A minibinder for the TRAM domain of RimO

The target is the TRAM domain of ribosomal protein uS12 methylthiotransferase RimO from Prochlorococcus marinus: QNWIGRTVDVLIEREDKDSAEFVGRCARFSPEVDGFVRLQINNTFTNQLNIGMMTPALITGADLYDLTGQVV

The starting binder has 92 residues: SNYSDKEIREILEDMMPDAIEILSKKLANAKSVEEFKKLVKAEMLSLLSIIYKTLGASEKVKKEIEKKLDKLIEKAGKGYEENRKASGLSNN

This is the structural model for those sequences.
Amino acid sequence: QNWIGRTVDVLIEREDKDSAEFVGRCARFSPEVDGFVRLQINNTFTNQLNIGMMTPALITGADLYDLTGQVV
Amino acid sequence: SNYSDKEIREILEDMMPDAIEILSKKLANAKSVEEFKKLVKAEMLSLLSIIYKTLGASEKVKKEIEKKLDKLIEKAGKGYEENRKASGLSNN
């Protein structure tokens, strides 16, 4: 459905260095968010994030299985 | 995956207050209301530029959204000033 523009809390599970992304899951389980959330590492609010941290993120895109977002 | 102008406006109008609220908390240590508004606006424009590409926003929609953004930023600036007065950190 339409997740773009929604803010969700993401628990960071790993870093994908090839794509410069953190990859995590929505902290609150929702029927609409079943896959991973990929978060761009862009130095605005990502400098102090690491695996195991929770961060709010704005969903900016979606494909069949995953969401993409920006840390806010 | 095609979005109408109406759908794009609604998505962006709904997202902006929530994003601004989060950014306002993270940027509450700005030195002045002018710096606060500048920083929040810059972050919002960065976020909007990504979503414009995702949704295929027209230039007309972008202009409308950015006018609404300016109004929301002014409101956030007043909130910043009120919070600084309440905490005793006013830096005119």

The site is a largely hydrophobic strand surface that includes target T7, P56, L58, T60, Q70 and V71, bordered by loop residues I4, F45 and V72. The binder covers it with M15, I22, L23 and K26 from helix 1, and E43, L47, I50, I51, T54 and L55 from helix 2. Each round alters the best design so far, called the baseline. Every structure and every verdict on binding comes from computation, not measurement.

Round 1 makes E43R/N83E, and the result is expected to be a stronger binder. On helix 2, R43 rests against target F45 as the glutamate did, and adds a hydrogen bond to the backbone of target V71. Arginine can donate to a backbone carbonyl and glutamate cannot, which may outweigh binder L47 losing touch with target V72. Position 83, on helix 3, has no lasting target contact, though its share is not isolated. Both changes enter the baseline.

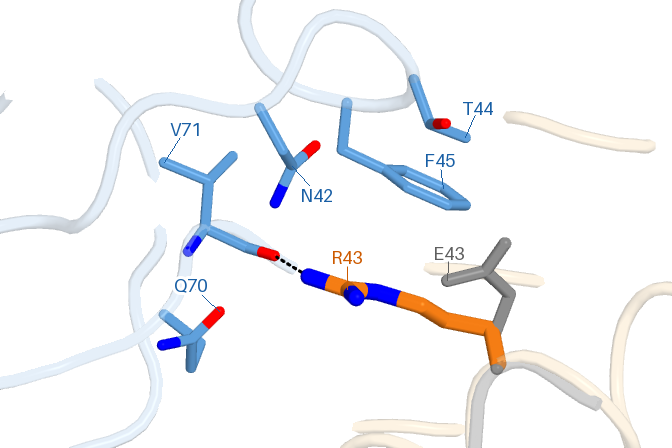
E43R near target N42, T44, F45, Q70 and V71, with the old side chain gray, the new one orange and target residues blue. Each close-up shows one of several predicted models, with close polar atoms joined by dashes; a bond that most other predictions lack is treated as absent in the text.

Round 2 tries A19F/R43Y, predicted to bind far more weakly. The complex cannot be modelled reliably, so the new contacts are unknown. Binder A19, on helix 1, only grazes target V72, and a phenyl ring may not fit there, while tyrosine may be unable to replace the arginine's backbone bond. Either could be responsible, and neither is kept.

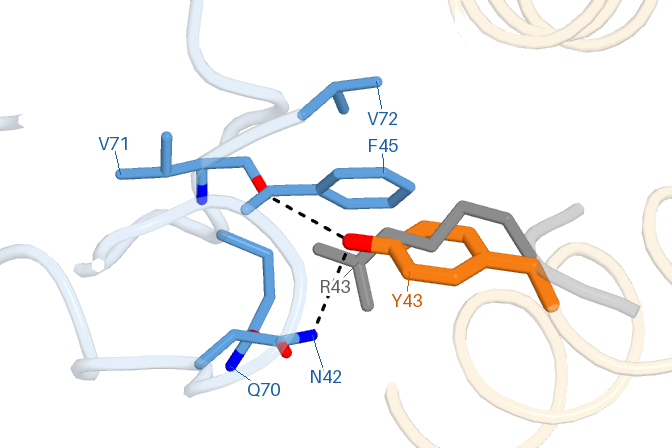
R43Y with target N42, F45, Q70, V71 and V72.

Round 3, I22V, leaves expected binding about the same. The shorter helix 1 side chain still reaches target P56 and V72, so the missing carbon seems dispensable. Elsewhere, binder T54 loses contact with target I4. The baseline keeps I22.

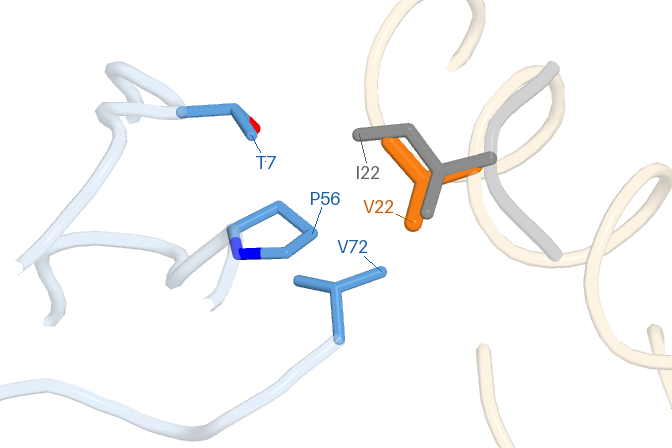
I22V with target T7, P56 and V72.

Round 4 makes R43E/T54I, and a far weaker binder is expected, with no trustworthy placement on the target. Both changes remove side chains that hydrogen bond to the target backbone, R43 at V71 and T54 at T60. Isoleucine has threonine's branched shape but no hydroxyl. Losing both anchors is a plausible cause, and the baseline stands.

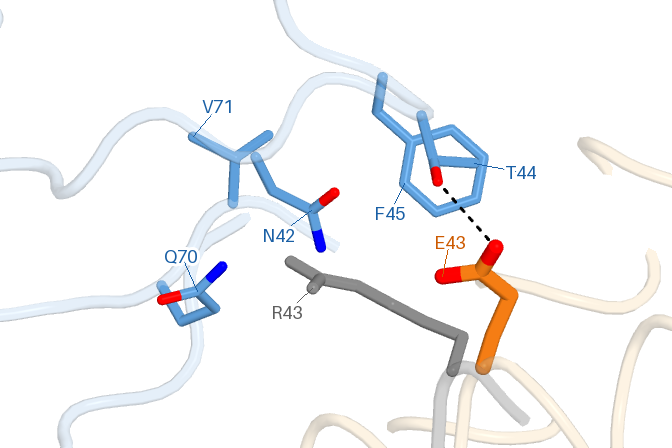
R43E with target N42, T44, F45, Q70 and V71.

Round 5 tries I22L, which is expected to be a slightly stronger binder. Leucine keeps the contacts with target P56 and V72 and also reaches T7. Its branch lies farther from the backbone, which may help it span this patch. L22 joins the baseline.

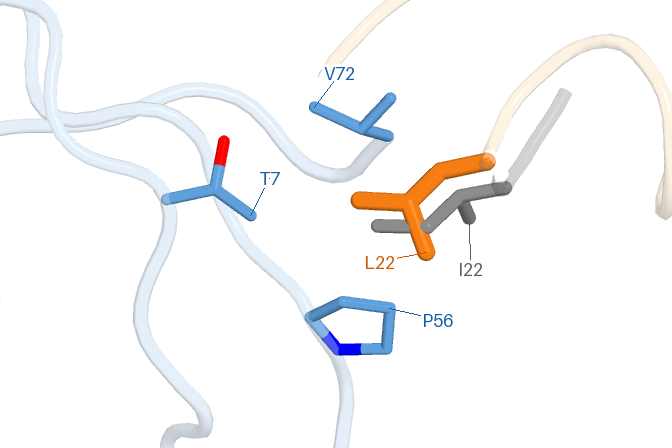
I22L with target T7, P56 and V72.

Round 6 makes E10K/D70E, with predicted binding essentially unchanged. Neither binder position, on helices 1 and 3 respectively, holds a target contact before or after, which probably explains why even a charge reversal matters little. Binder L47 regains target V72 without evident benefit. The pair is set aside.

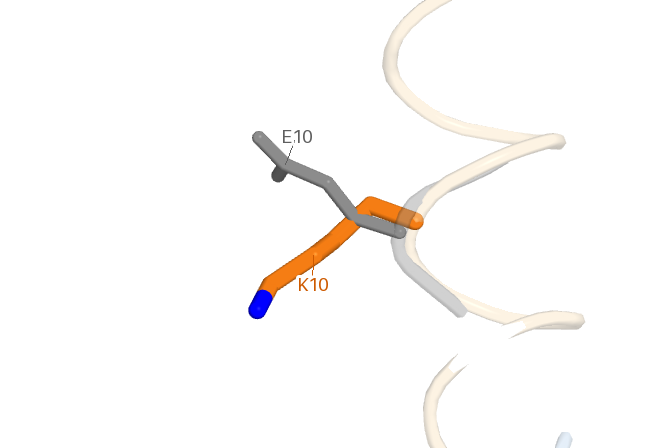
E10K on the binder, with no target residue close enough to draw.

In round 7, R43Q/I51L is expected to bind about as well as the baseline. Q43 stays against target F45 but lacks the bond to V71. On helix 2, L51 keeps target T60 and gives up L58. Binder L47 picks up target V72 and binder T54 settles against target T60, perhaps offsetting those losses. Neither change is carried forward.

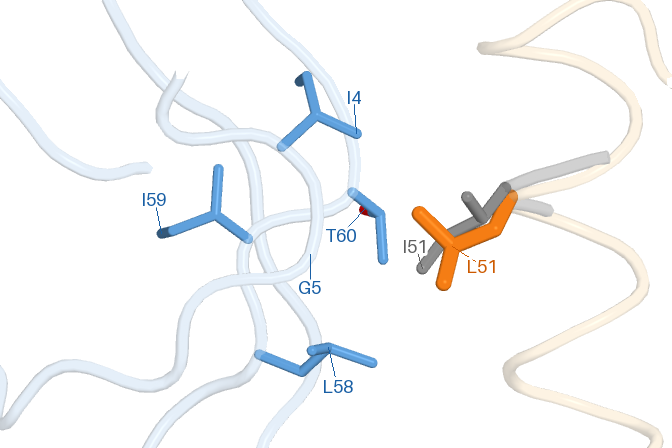
I51L with target I4, G5, L58, I59 and T60.

Round 8 tests I51L alone, and the prediction is again level. Leucine touches target T60 but not L58, binder T54 adds packing against T60, and binder M15 slips off target G5. The contacts seem to be redistributed without net gain, and I51 stays.

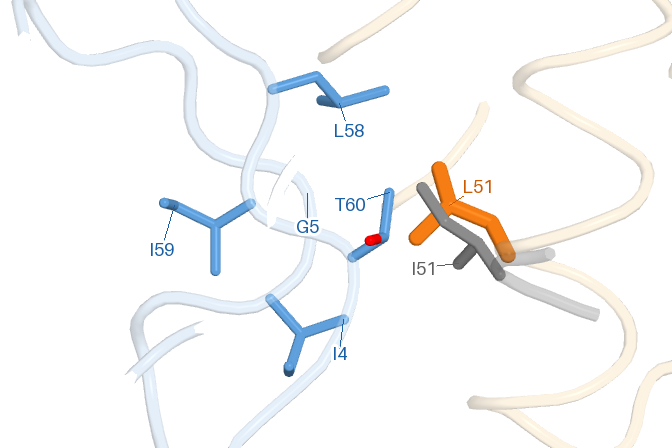
I51L among target I4, G5, L58, I59 and T60.

Round 9 makes K26I/I50Y, expected to be a much weaker binder. No dependable arrangement of the complex emerges. In the baseline, binder K26 lies along target F45 and V72 and donates a hydrogen bond to the V72 backbone, which an isoleucine side chain cannot do. Binder I50 sits against target T60 and Q70, where tyrosine may be too bulky. The two effects cannot be separated, and both changes are dropped.

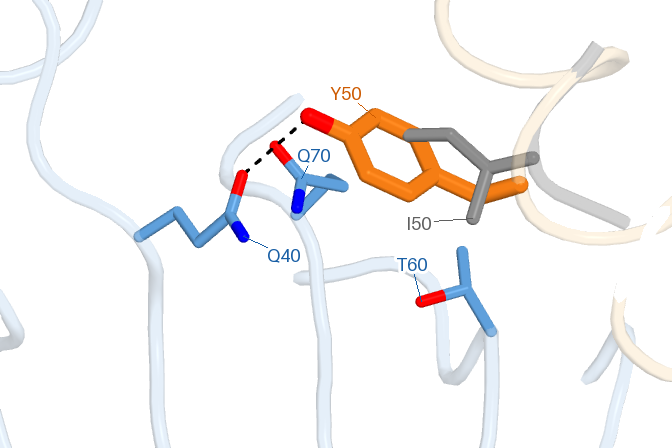
I50Y with target Q40, T60 and Q70.

Round 10, V33E, makes no appreciable difference to expected binding. This helix 2 position has no persistent target contact with either side chain. A hydrogen bond appears between binder Y3 and the backbone of target Q1, but apparently adds little. The baseline is unchanged.

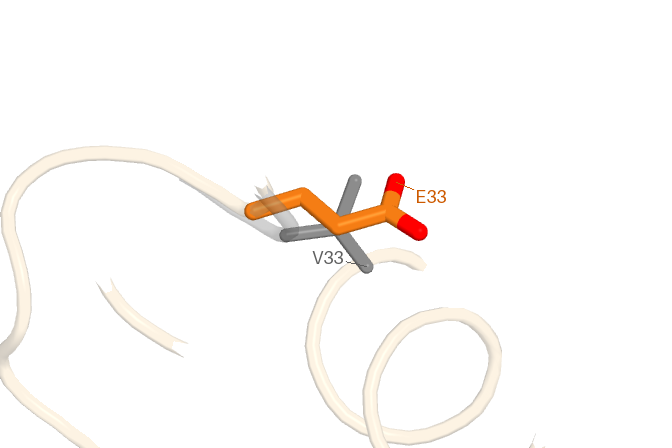
V33E on the binder, with no target residue near enough to show.

Round 11 makes R43Q/E82A, and a weaker binder is expected. Glutamine again keeps target F45 and loses the V71 backbone bond. New contacts from binder L27 to target F45 and binder L47 to target V72 do not compensate. Position 82, on helix 3, makes no stable contact with the target, so R43Q is the likelier cause, though this pair cannot establish that. Neither is kept.

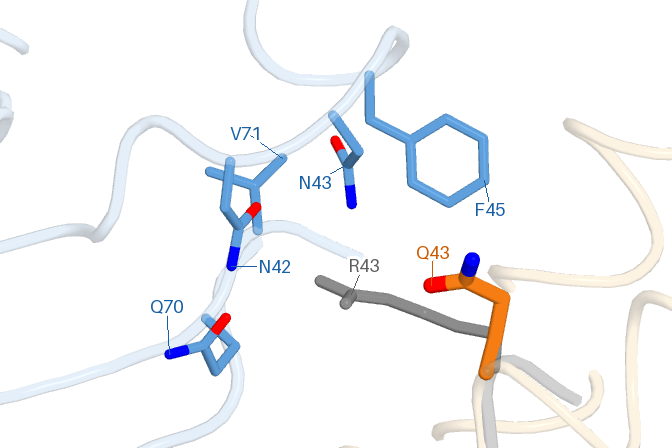
R43Q with target N42, N43, F45, Q70 and V71.

Round 12 tries L23I/I51W, and predicted binding falls sharply. The binder's placement is too uncertain to interpret. In the baseline, L23 touches target F45 and V72, and I51 lies over target L58 and T60. Tryptophan may be too large for that space, or isoleucine's branching may disturb helix 1 packing. The pair is discarded.

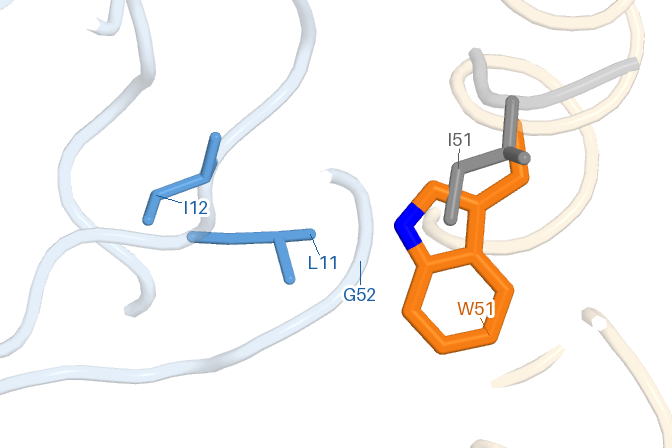
I51W, with the old binder laid onto the new pose and target L11, I12 and G52 drawn.

Round 13 makes R43Q by itself, which is expected to be a weaker binder. Contact with target F45 survives and the V71 bond does not, while binder Y3 bonds to target N2 and binder L47 touches target V72. Glutamine can donate hydrogen bonds but is probably too short to make this one. R43Q is thus enough to explain round 11, and the level result in round 7 suggests that I51L cushioned it there. R43 stays.

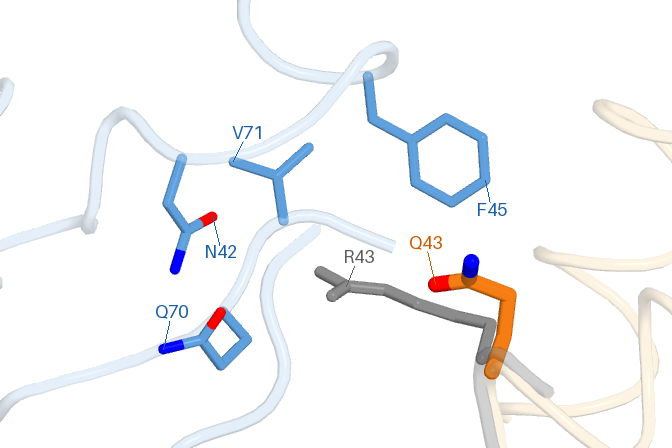
R43Q with target N42, F45, Q70 and V71.

Round 14 makes L22I/I51L, and a stronger binder is expected. I22 keeps target P56 and V72 but lets go of T7. L51 now holds both target L58 and T60, while binder T54 gains packing against T60 and binder M15 loses target G5. Since I51L was neutral beside L22, and I22 was slightly less favorable beside I51, the two positions appear coupled. Leucine's retained contact with L58 may be part of the reason, although the contacts do not fully explain the gain. This becomes the baseline.

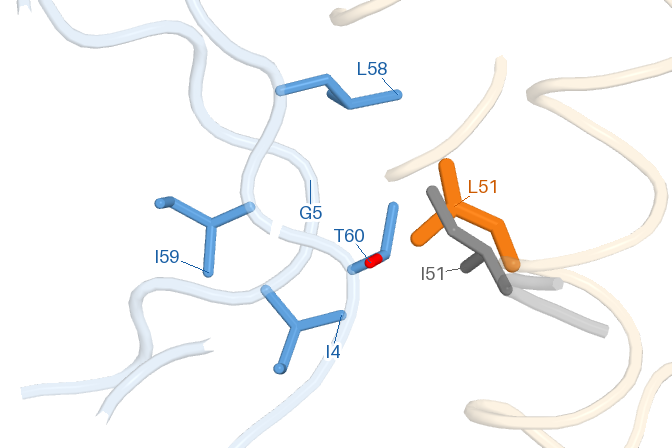
I51L beside target I4, G5, L58, I59 and T60.

Round 15, A19D, is expected to be neither stronger nor weaker. Where alanine only brushed target V72, aspartate leans on it and hydrogen bonds to target T7. Binder Y3 and K26 gain contacts with target N2 and F45 respectively, and binder T54 loses its packing against target T60. The cost of partly burying a charge may cancel the new bond. A19 is retained.

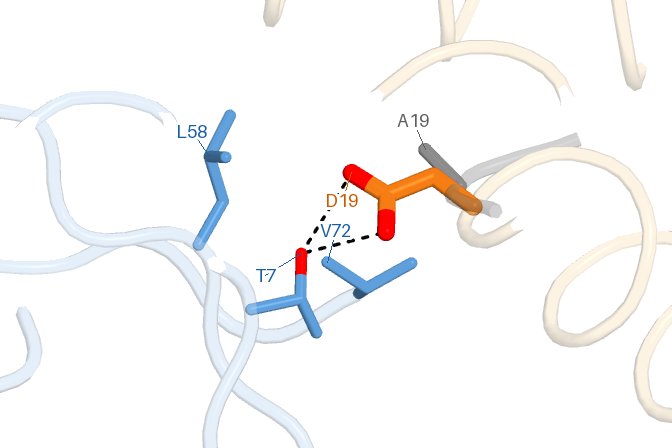
A19D with target T7, L58 and V72.

Round 16 tries Y3I/L47F, with little change in predicted binding. Binder loop residue 3 loses its faint contact with target N2 and I4. F47 keeps target L58 and Q70 and extends to V72, but binder L23, L51 and T54 lose packing against target F45, L58 and T60 respectively. The larger ring may gain surface at its neighbors' expense. The baseline stands.

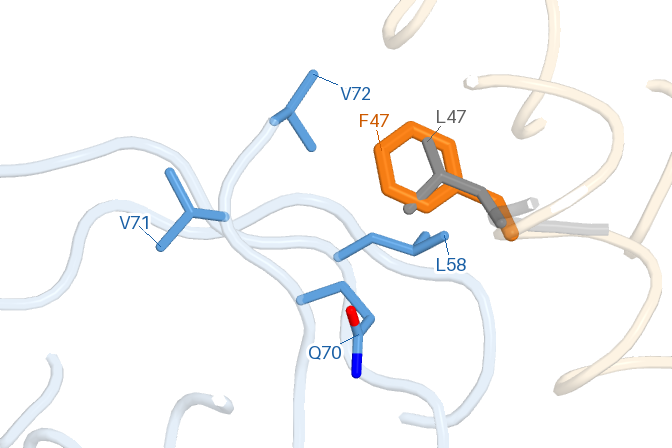
L47F with target L58, Q70, V71 and V72.

Round 17 makes R43E, and the design is expected to be a weaker binder. Glutamate still touches target F45 but cannot donate to the V71 backbone. Binder M15, K26 and L47 gain contacts, while binder L55 loses target I4. This supports arginine as the source of the gain in round 1. The loss is milder than in round 4, hinting that T54I contributed there, though the baselines differ. R43 is kept.

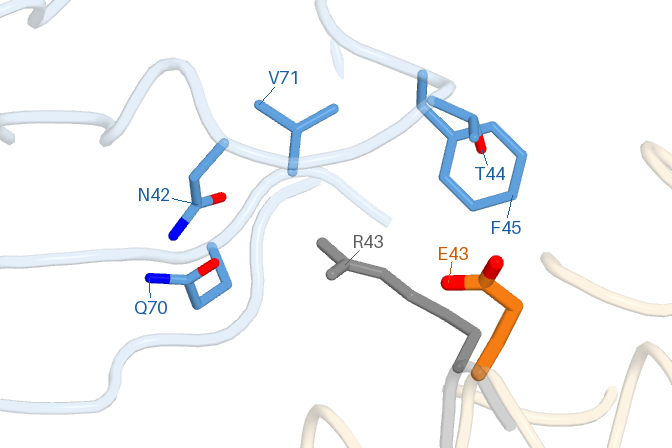
R43E beside target N42, T44, F45, Q70 and V71.

The best design is the round 14 baseline, which carries E43R/I51L/N83E and is expected to be a far stronger binder than the start: SNYSDKEIREILEDMMPDAIEILSKKLANAKSVEEFKKLVKARMLSLLSILYKTLGASEKVKKEIEKKLDKLIEKAGKGYEEERKASGLSNN

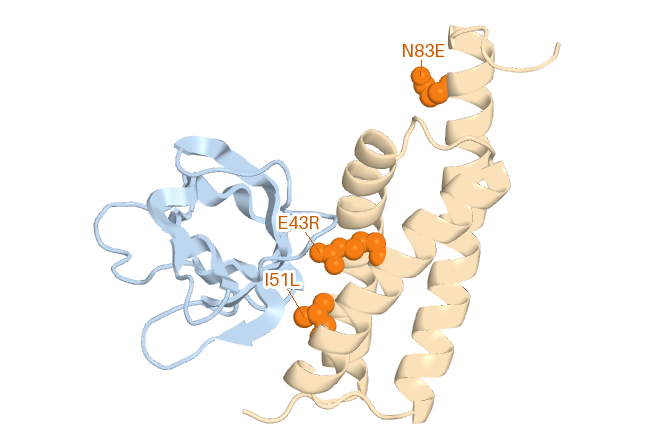
The whole final complex, with the target pale blue, the binder pale orange and side chains that differ from the start as orange spheres.

The predictions favor a binder that covers this target's hydrophobic surface with medium-sized nonpolar side chains and hydrogen bonds to the backbone around it. In the confidently modelled final complex, binder M15, L47 and L51 cover target L58, and binder I22 and L23 together cover target P56, V72 and F45. Binder I50 meets target T60 and Q70, and binder L55 meets target I4. Leucine at 51 is favored when paired with isoleucine at 22, so these positions are best judged together.

The polar anchors run from binder R43, K26 and T54 to the backbone of target V71, V72 and T60 respectively. The clearest preference is for a long donor at 43, where arginine is predicted to outperform glutamine and glutamate. The case for K26 and T54 rests only on paired changes. The same caution applies to avoiding aromatics at 19, 43, 50 and 51, each of which was part of a pair with a large predicted loss, whereas phenylalanine at 47 is tolerated. Changes confined to positions away from the interface offer little, and an added contact does not by itself mean stronger predicted binding.